Designing a minibinder against a Roadblock/LAMTOR2 domain

Our target is a Roadblock/LAMTOR2 domain-containing protein from nematodes of the family Panagrolaimidae, possibly just one domain of it. The site is a largely hydrophobic surface between a helix and an exposed strand, together with the loop that joins them.

Here is the target: MGVGIHQALRRILHMNQDIHSILITDKDGVPVVTAGEAVRNIATLTSSYATALDQSSKLNLGTPKFWTFTYDAQQMVVFARPPFVVYIMAAPKANNGALCSLLDSHLKPILDECESIHRQVVGEVSV

And here is our starting binder, 64 residues long: SPSRRLKLPLKIPDNITLTFEITDDTIKAKQTTEDETVEEEKPKNKKEYTFEFPGGLSVTIQFE

Co-folded model of the target and the binder:
């Protein structure tokens, strides 16, 4: 089950040369699956983003849905698809619209499968 | 409360710290590095905001 999800992520990377890595975490920033190049110190971001999501859910000031960071060495896209958060690291020249389309067309089936496995595991643990 | 405030500190790889401060009326972004702190504030009147900082950092935020 997890092997198929990992293979699907790797296929996305092979089809999209500008994408360096994809990381999927739960709402607390705990890694679920990853593919591609390791990103140094990514845990500081996943932890701080999890805190930000939790804080934003407690206030009615607007919920940030989608973040794009562009800097010299890379572009990074972060978004929530409950119960998961997705981090896409890409080349700085990567087309932002293409990255957003990736989320709608290719990642949704993968996230649905992650959720199916996550729900099954939670049920088995409670036995 | 008219002074409700949401602070969102994000730690980007490469030792970049961004703090976003969201109120009823404004959205502010603040970049802190070892050498400097830079900030920009915008009125809240859109669903998407882009902040550009020295050194080539750009951040775009979309709200629902």
């Amino acid at each position: 089950m997890g092997v198929g999800i990992h293979q699907a992520l790797r296929r996305i990377l092979h089809m999209n040369q500008d994408i360096h890595s994809i990381l999927i975490t739960d709402k607390d920033g705990v890694p679920v699956v990853t593919a591609g190049e390791a990103v140094r110190n990514i845990a500081t971001l996943t932890s701080s983003y999890a805190t930000a999501l939790d804080q934003s859910s407690k206030l009615n000031l607007g919920t940030p849905k989608f973040w794009t960071f562009t800097y010299d060495a890379q572009q990074m896209v972060v978004f929530a698809r409950p119960p998961f958060v997705v981090y896409i690291m890409a080349a700085p020249k990567a087309n932002n619209g293409a990255l957003c389309s990736l989320l709608d067309s290719h990642l949704k089936p993968i996230l649905d499968e992650c959720e199916s496995i996550h729900r099954q595991v939670v049920g088995e643990v409670s036995v | 409360s008219p002074s409700r405030r949401l602070k969102l500190p994000l730690k980007i790889p490469d030792n970049i710290t961004l703090t976003f401060e969201i109120t009823d009326d404004t959205i502010k972004a603040k970049q802190t590095t070892e050498d400097e702190t830079v900030e920009e504030e915008k009125p809240k009147n859109k669903k998407e905001y882009t902040f550009e900082f020295p050194g080539g950092l750009s951040v775009t935020i979309q709200f629902e």

The binder's first strand lies along the target helix, while its sixth strand pairs with the target strand around Phe66 to Thr70. Swaps are always in the binder, and the residues they touch are the target's. Every structure and outcome here comes from a computer's prediction of the interface, with nothing measured.

1. We begin with Leu8Phe + Leu10Met + Phe63Trp. Both leucines touch the target's helix and Trp67, while Phe63 rests on its loop at Gly62 to Pro64. The calculation favors this design over the start, making it the running best. Phe8 adds Gln55, and Met10 keeps Ser48, Tyr49 and Phe69 but leaves Trp67. Trp63 reaches Leu61 and Trp67 and hydrogen-bonds to Ser56. The larger rings probably fill the site better, though no single swap can take the credit.

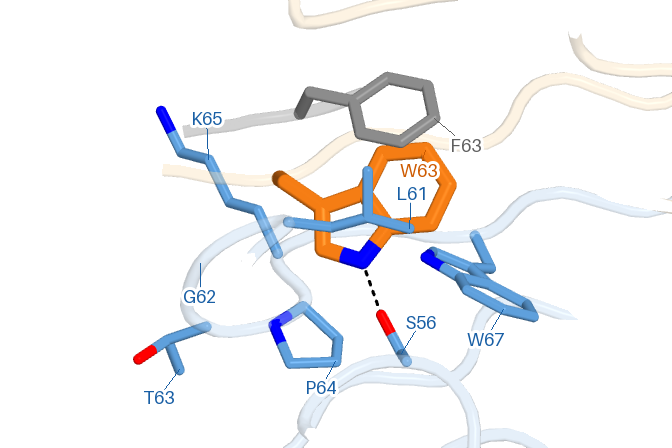
Phe63Trp, with the old side chain gray, the new one orange, and target residues including Ser56, Pro64 and Trp67 blue. The close-ups each come from a single predicted structure, whose polar contacts are dashed; the text goes by what most predictions agree on, which may be fewer bonds.

2. Next comes Gly55His + Ile61Leu + Trp63Thr. Gly55 grazes Asp72, Ile61 sits on Trp67, and Trp63 bridges the target's helix, loop and strand. By the model, binding is far less likely. Positions 55 and 61 keep their partners, but the binder's Thr63 reaches only the loop, which suggests that the missing ring is the main cost.

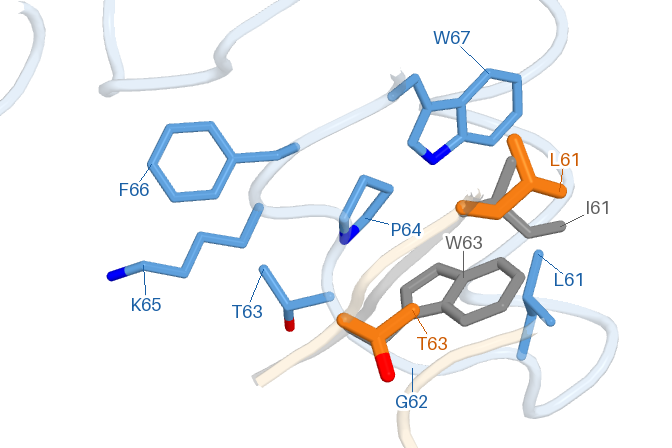
Trp63Thr and Ile61Leu beside target Leu61, Pro64 and Trp67.

3. Leu6Asp + Trp63Gln replaces a leucine lying on Gln55 and Leu59 and the tryptophan between Ser56 and Trp67. We get a much weaker expected binder. The model cannot place it reliably, so there are no contacts to read. Plausibly, polar side chains are poor substitutes against these greasy patches.

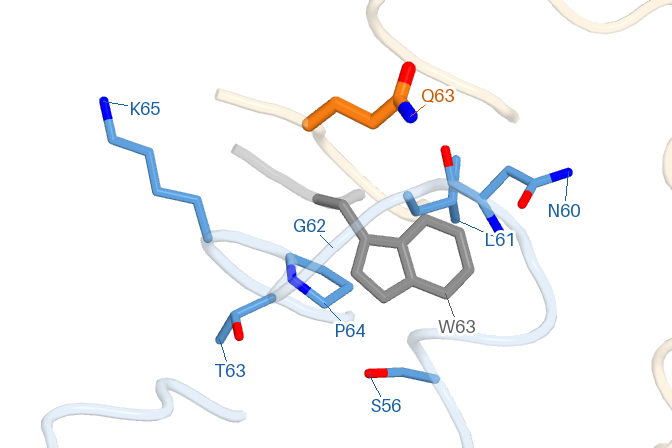
Trp63Gln with target Ser56, Leu61 and Pro64.

4. Asp14Leu + Leu57Asn changes two neighbors of target Tyr71: the aspartate hydrogen-bonds to it, and the leucine leans on it. This design is strongly disfavored by the calculation. The binder shifts, settling Leu14 among Leu45, Tyr49, Phe69 and Met76, while its Phe8 leaves Ala52 and Gln55. Burying the new leucine may pull the first strand out of place.

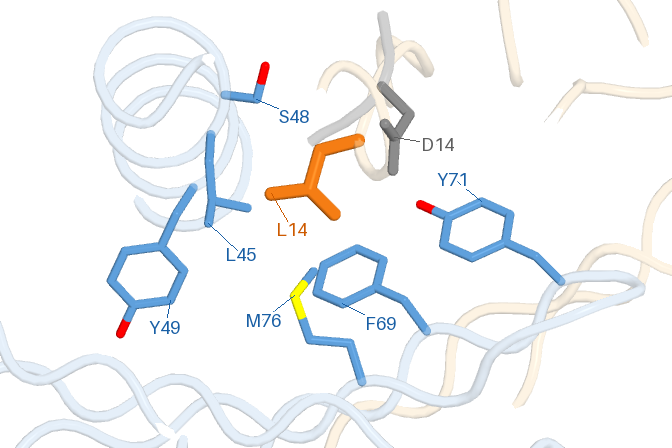
Asp14Leu near target Leu45, Tyr49 and Phe69, with the old binder laid onto the new pose.

5. Now take Arg4Leu + Asp14Arg + Gly56Leu. Arg4 hydrogen-bonds to the backbone of Lys58, Asp14 bonds to Tyr71, and Gly56 skims Thr70 and Tyr71. The model finds this one far less likely to bind. In a changed pose, Leu4 lands on Ala52 and Arg14 has no lasting partner. The lost hydrogen bonds may have held both ends of the first strand in position.

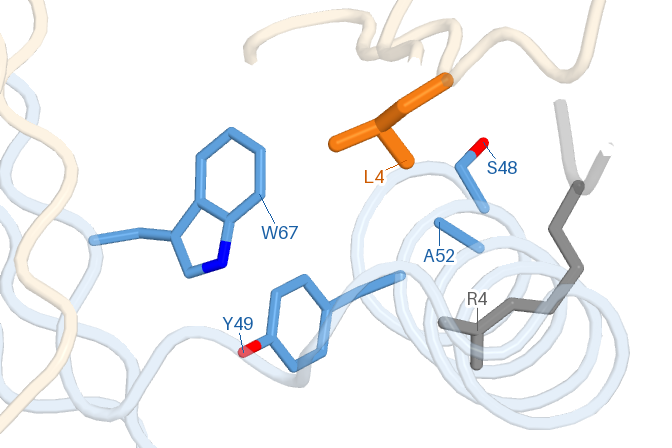
Arg4Leu near target Ala52 and Trp67, with the old binder overlaid on the new pose.

6. Leu6Tyr + Lys11Pro + Ile12Leu works along that strand. Leu6 touches Gln55 and Leu59, Lys11 meets Thr44 and bonds through its backbone to Ser48, and Ile12 nestles against Phe69, Tyr71 and Met76. The expected result is a much weaker binder. Tyr6 adds Ser56, but Pro11 disengages and Leu12 only brushes Tyr71. Proline, rigid and lacking a backbone NH, is a likely culprit, as is the altered shape at 12.

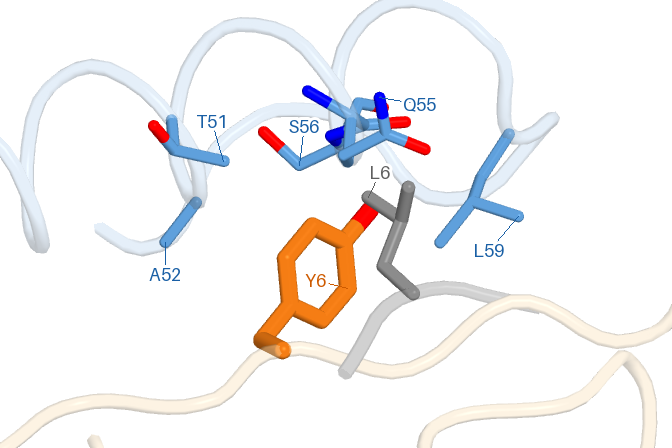
Leu6Tyr beside target Gln55, Ser56 and Leu59, with the old binder overlaid.

7. Consider Met10Tyr + Lys11Ser + Trp63Ile. The outgoing residues touch Tyr49 and Phe69, Thr44 and Ser48, and Ser56 and Trp67, respectively. The calculation disfavors the design heavily. The binder moves, Tyr10 just grazes Leu45, Ser11 holds nothing steadily, and Ile63 meets only the loop. Tyrosine may be too bulky for methionine's place, and isoleucine too short for tryptophan's.

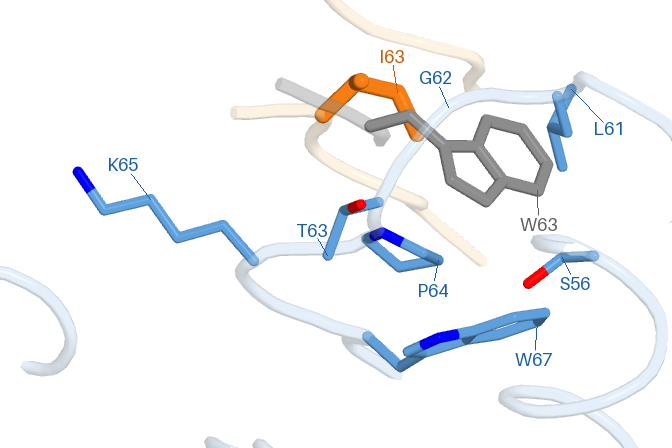
Trp63Ile with target Gly62, Thr63, Pro64 and Trp67.

8. Asp14Glu + Ser58Asn + Trp63Ser alters the aspartate bonded to Tyr71, a serine paired with Thr70, and the ring on Trp67. Binding becomes much less likely, by the model. Asn58 preserves the backbone pairing, but Glu14 touches Tyr71 without the hydrogen bond, and Ser63 hardly reaches the target. The space tryptophan vacates probably matters most.

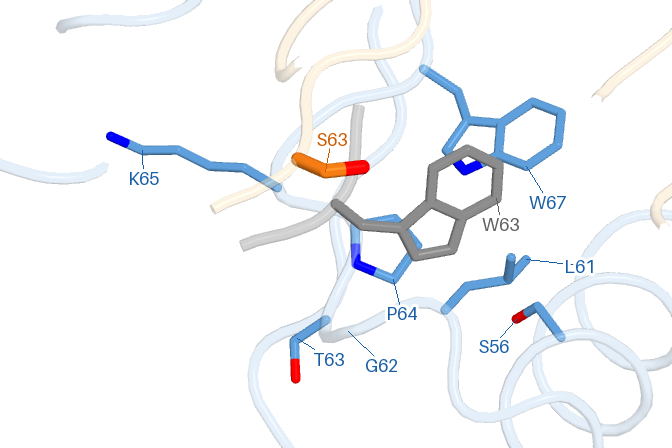
Trp63Ser with target Thr63, Pro64, Lys65 and Trp67.

9. With Leu6Ile + Ile12Val + Glu64Asp, we change the residues on Gln55 and Leu59, on Phe69, Tyr71 and Met76, and on Lys65. This is expected to be a far weaker binder. Asp64 keeps its contacts, but Ile6 trades Leu59 for Ala52, and Val12 retains only Tyr71. The binder's Phe8 slides toward target Tyr49 and Phe69. Apparently the first strand needs particular shapes as well as hydrophobicity.

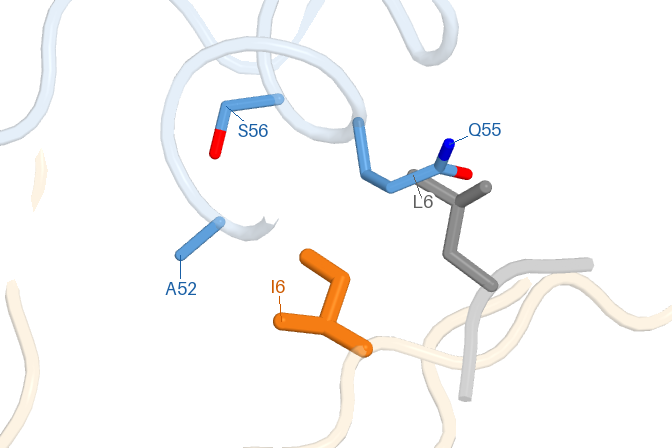
Leu6Ile beside target Ala52, Gln55 and Ser56, with the old binder overlaid.

10. In Asp14Ala + Ile22Glu, the old residues are the aspartate on Tyr71 and a second-strand isoleucine against Leu59 and Leu61. The calculation disfavors the pair. The pose changes, with Ala14 just skimming Thr44 and Glu22 hydrogen-bonding to the backbone of Asn60. A charge presumably sits poorly between leucines, and releasing Tyr71 may add to the cost.

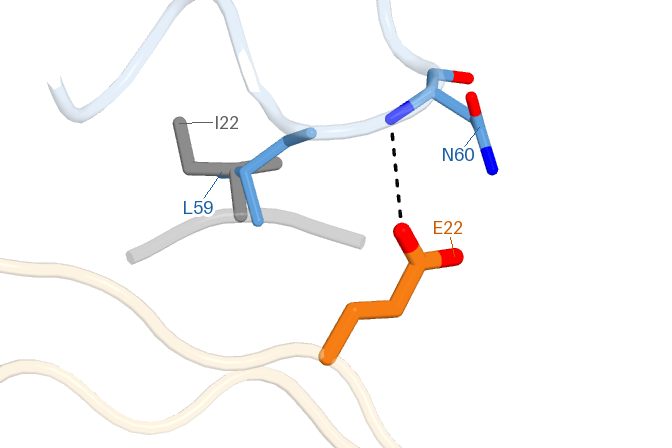
Ile22Glu near target Leu59 and Asn60, with the old binder overlaid.

11. We turn to Pro9His + Ile12Phe + Ser58Thr. Pro9 brushes Ser48, Ile12 contacts Phe69, Tyr71 and Met76, and Ser58 pairs with Thr70. According to the model, this design is less likely to bind. His9 gains a backbone hydrogen bond to Ser48 and Thr58 stays paired, but Phe12 misses Met76. A flat ring may fit here less snugly than branched isoleucine.

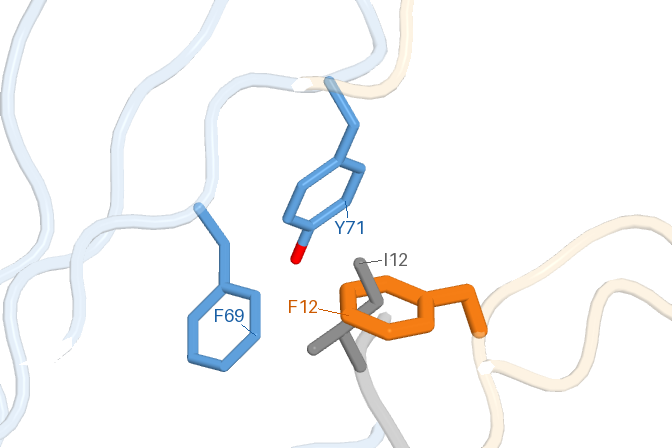
Ile12Phe against target Phe69 and Tyr71, with the old binder overlaid.

12. Leu6Tyr + Lys11His, still built on design 1, replaces the leucine on Gln55 and Leu59 and the lysine on Thr44. It is expected to be a stronger binder and becomes the running best. Tyr6 lies against Lys58 and Leu59. His11 keeps Thr44 and the backbone bond to Ser48, and now also rests against that serine. Both rings may cover the helix better, and design 6's trouble probably lay at positions 11 and 12.

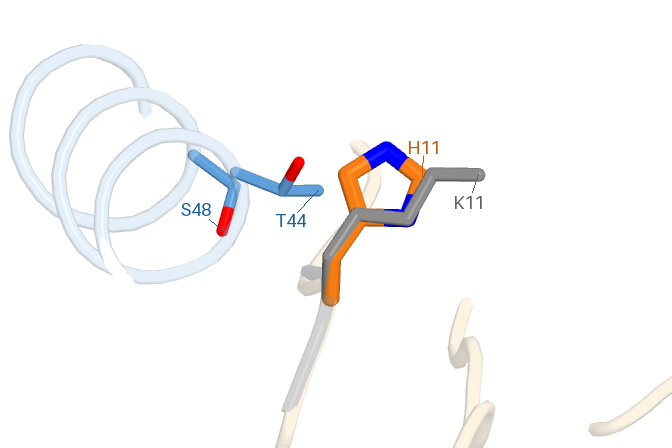
Lys11His beside target Thr44 and Ser48.

13. Met10Leu + His11Lys restores two starting residues, where methionine touches Ser48, Tyr49 and Phe69 and histidine touches Thr44 and Ser48. The design is disfavored by the calculation. Leu10 keeps those partners and adds Trp67, whereas Lys11 lets go of Ser48. That points tentatively to position 11.

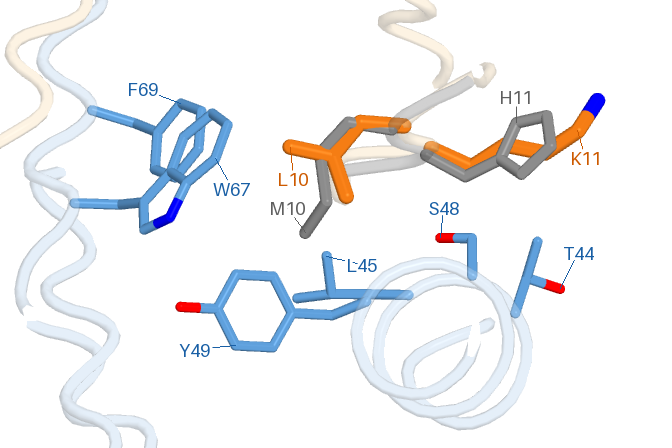
Met10Leu and His11Lys with target Thr44, Ser48, Tyr49 and Phe69.

14. What about Ile22Trp + Glu64Asp? Ile22 sits on Leu59 and Leu61, while Glu64 pairs with the backbone of Thr63 and touches Lys65. The model finds binding about equally likely, so design 12 stays. Trp22 reaches Ser56, Pro64 and Trp67, but the binder's Trp63 loses Trp67, and Asp64 only grazes Lys65. Gains and losses may cancel as the binder's two tryptophans compete for one surface.

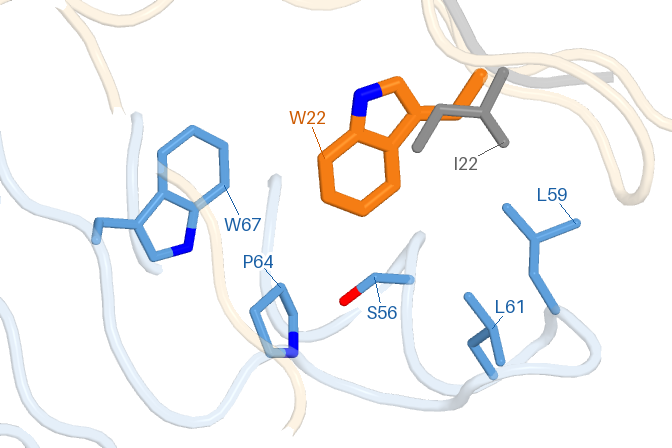
Ile22Trp among target Ser56, Leu59, Pro64 and Trp67.

15. His11Lys + Leu57Val + Glu64Asn changes the residues on Thr44 and Ser48, on Tyr71, and on Thr63 and Lys65. A weaker binder is expected. Lys11 bonds through its backbone to Leu45 and Ser48 but no longer rests against the serine. Val57 falls short of Tyr71, and Asn64 loses the Thr63 pairing. Any of these losses could contribute.

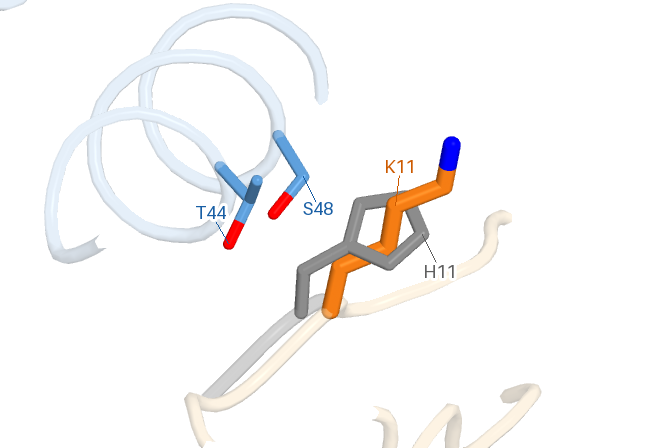
His11Lys next to target Thr44 and Ser48.

16. His11Trp + Leu57Val again exchanges the histidine on Thr44 and Ser48 and the leucine on Tyr71. The calculation strongly disfavors it. Trp11 keeps the backbone bond, but its ring lies on Asn41, Thr44 and Leu45. Val57 scarcely meets Tyr71, and the binder's Asp14 loses its bond there. Since design 15 also has Val57, the steeper fall suggests tryptophan is too large for position 11.

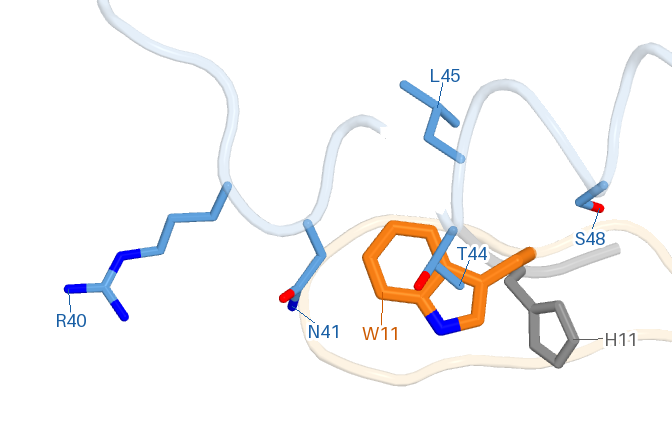
His11Trp with target Asn41, Thr44, Leu45 and Ser48.

17. Here we have Lys7His + Ile16Val + Leu18Ile. Lys7 skims Gln55, while on the second strand Ile16 touches Tyr71 and Leu18 touches Phe69. The model rates binding as less likely. None of the new residues keeps a stable contact, so shortening or rebranching 16 and 18 probably leaves the target's aromatic rings less covered.

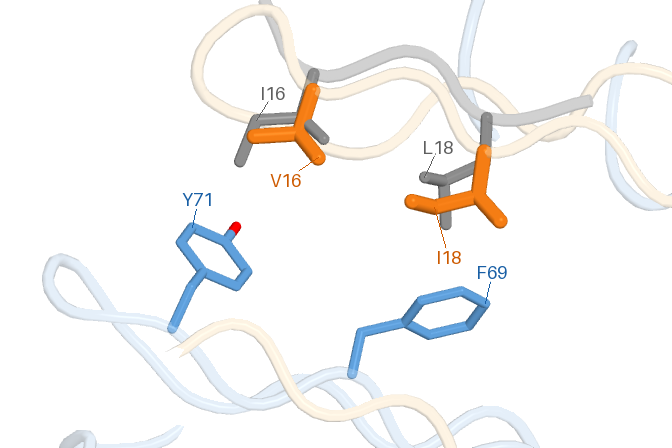
Ile16Val and Leu18Ile near target Phe69 and Tyr71.

18. His11Lys + Pro43Leu changes the histidine on Thr44 and Ser48 and a fourth-strand proline with no regular target partner. This design is disfavored by the calculation. Leu43 also stays unengaged, and Lys11 keeps Thr44 and the backbone bond without resting on Ser48. That is our clearest hint that histidine's fit matters, though Pro43Leu could affect the binder's fold.

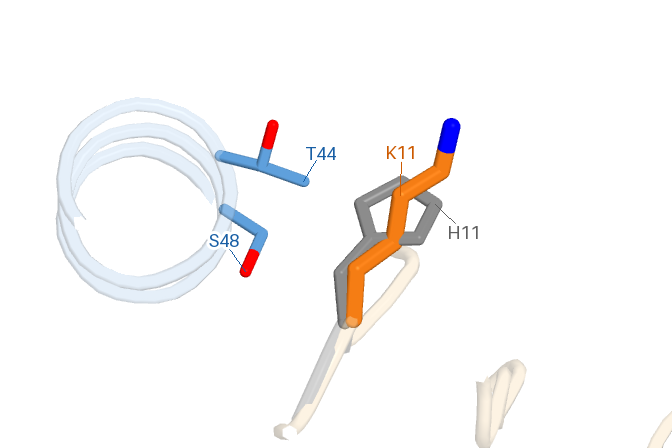
His11Lys with target Thr44 and Ser48.

The overall best is design 12, carrying Leu6Tyr + Leu8Phe + Leu10Met + Lys11His + Phe63Trp, and it is expected to be a far stronger binder than the start.

Its sequence is: SPSRRYKFPMHIPDNITLTFEITDDTIKAKQTTEDETVEEEKPKNKKEYTFEFPGGLSVTIQWE

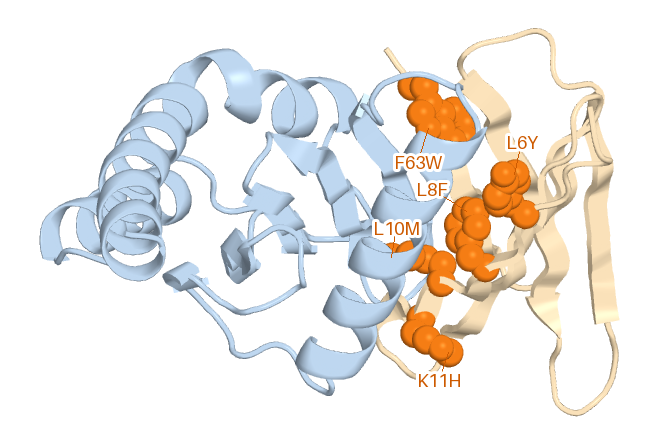
The whole final complex, with the target pale blue, the binder pale orange, and side chains that differ from the start as orange spheres.

So what does this target want? The predictions favor a binder whose sixth strand pairs with the target's exposed strand and carries tryptophan at 63, against target Leu61, Pro64 and Trp67. Along the helix, they favor aromatic rings at binder positions 6 and 8, methionine or perhaps leucine at 10, and histidine at 11, resting on target Thr44 and Ser48. Around target Phe69, Tyr71 and Met76, they favor the binder's Ile12, Ile16, Leu18 and Leu57, with Asp14 supplying a hydrogen bond.

The predictions argue against smaller residues at 63, acids at 6 or 22, tyrosine at 10, proline, serine or tryptophan at 11, replacing Asp14, and trimming the hydrophobic side chains around target Tyr71. Because the swaps come in groups, each preference is an inference, best supported where it recurs, at binder positions 11, 12, 14 and 63.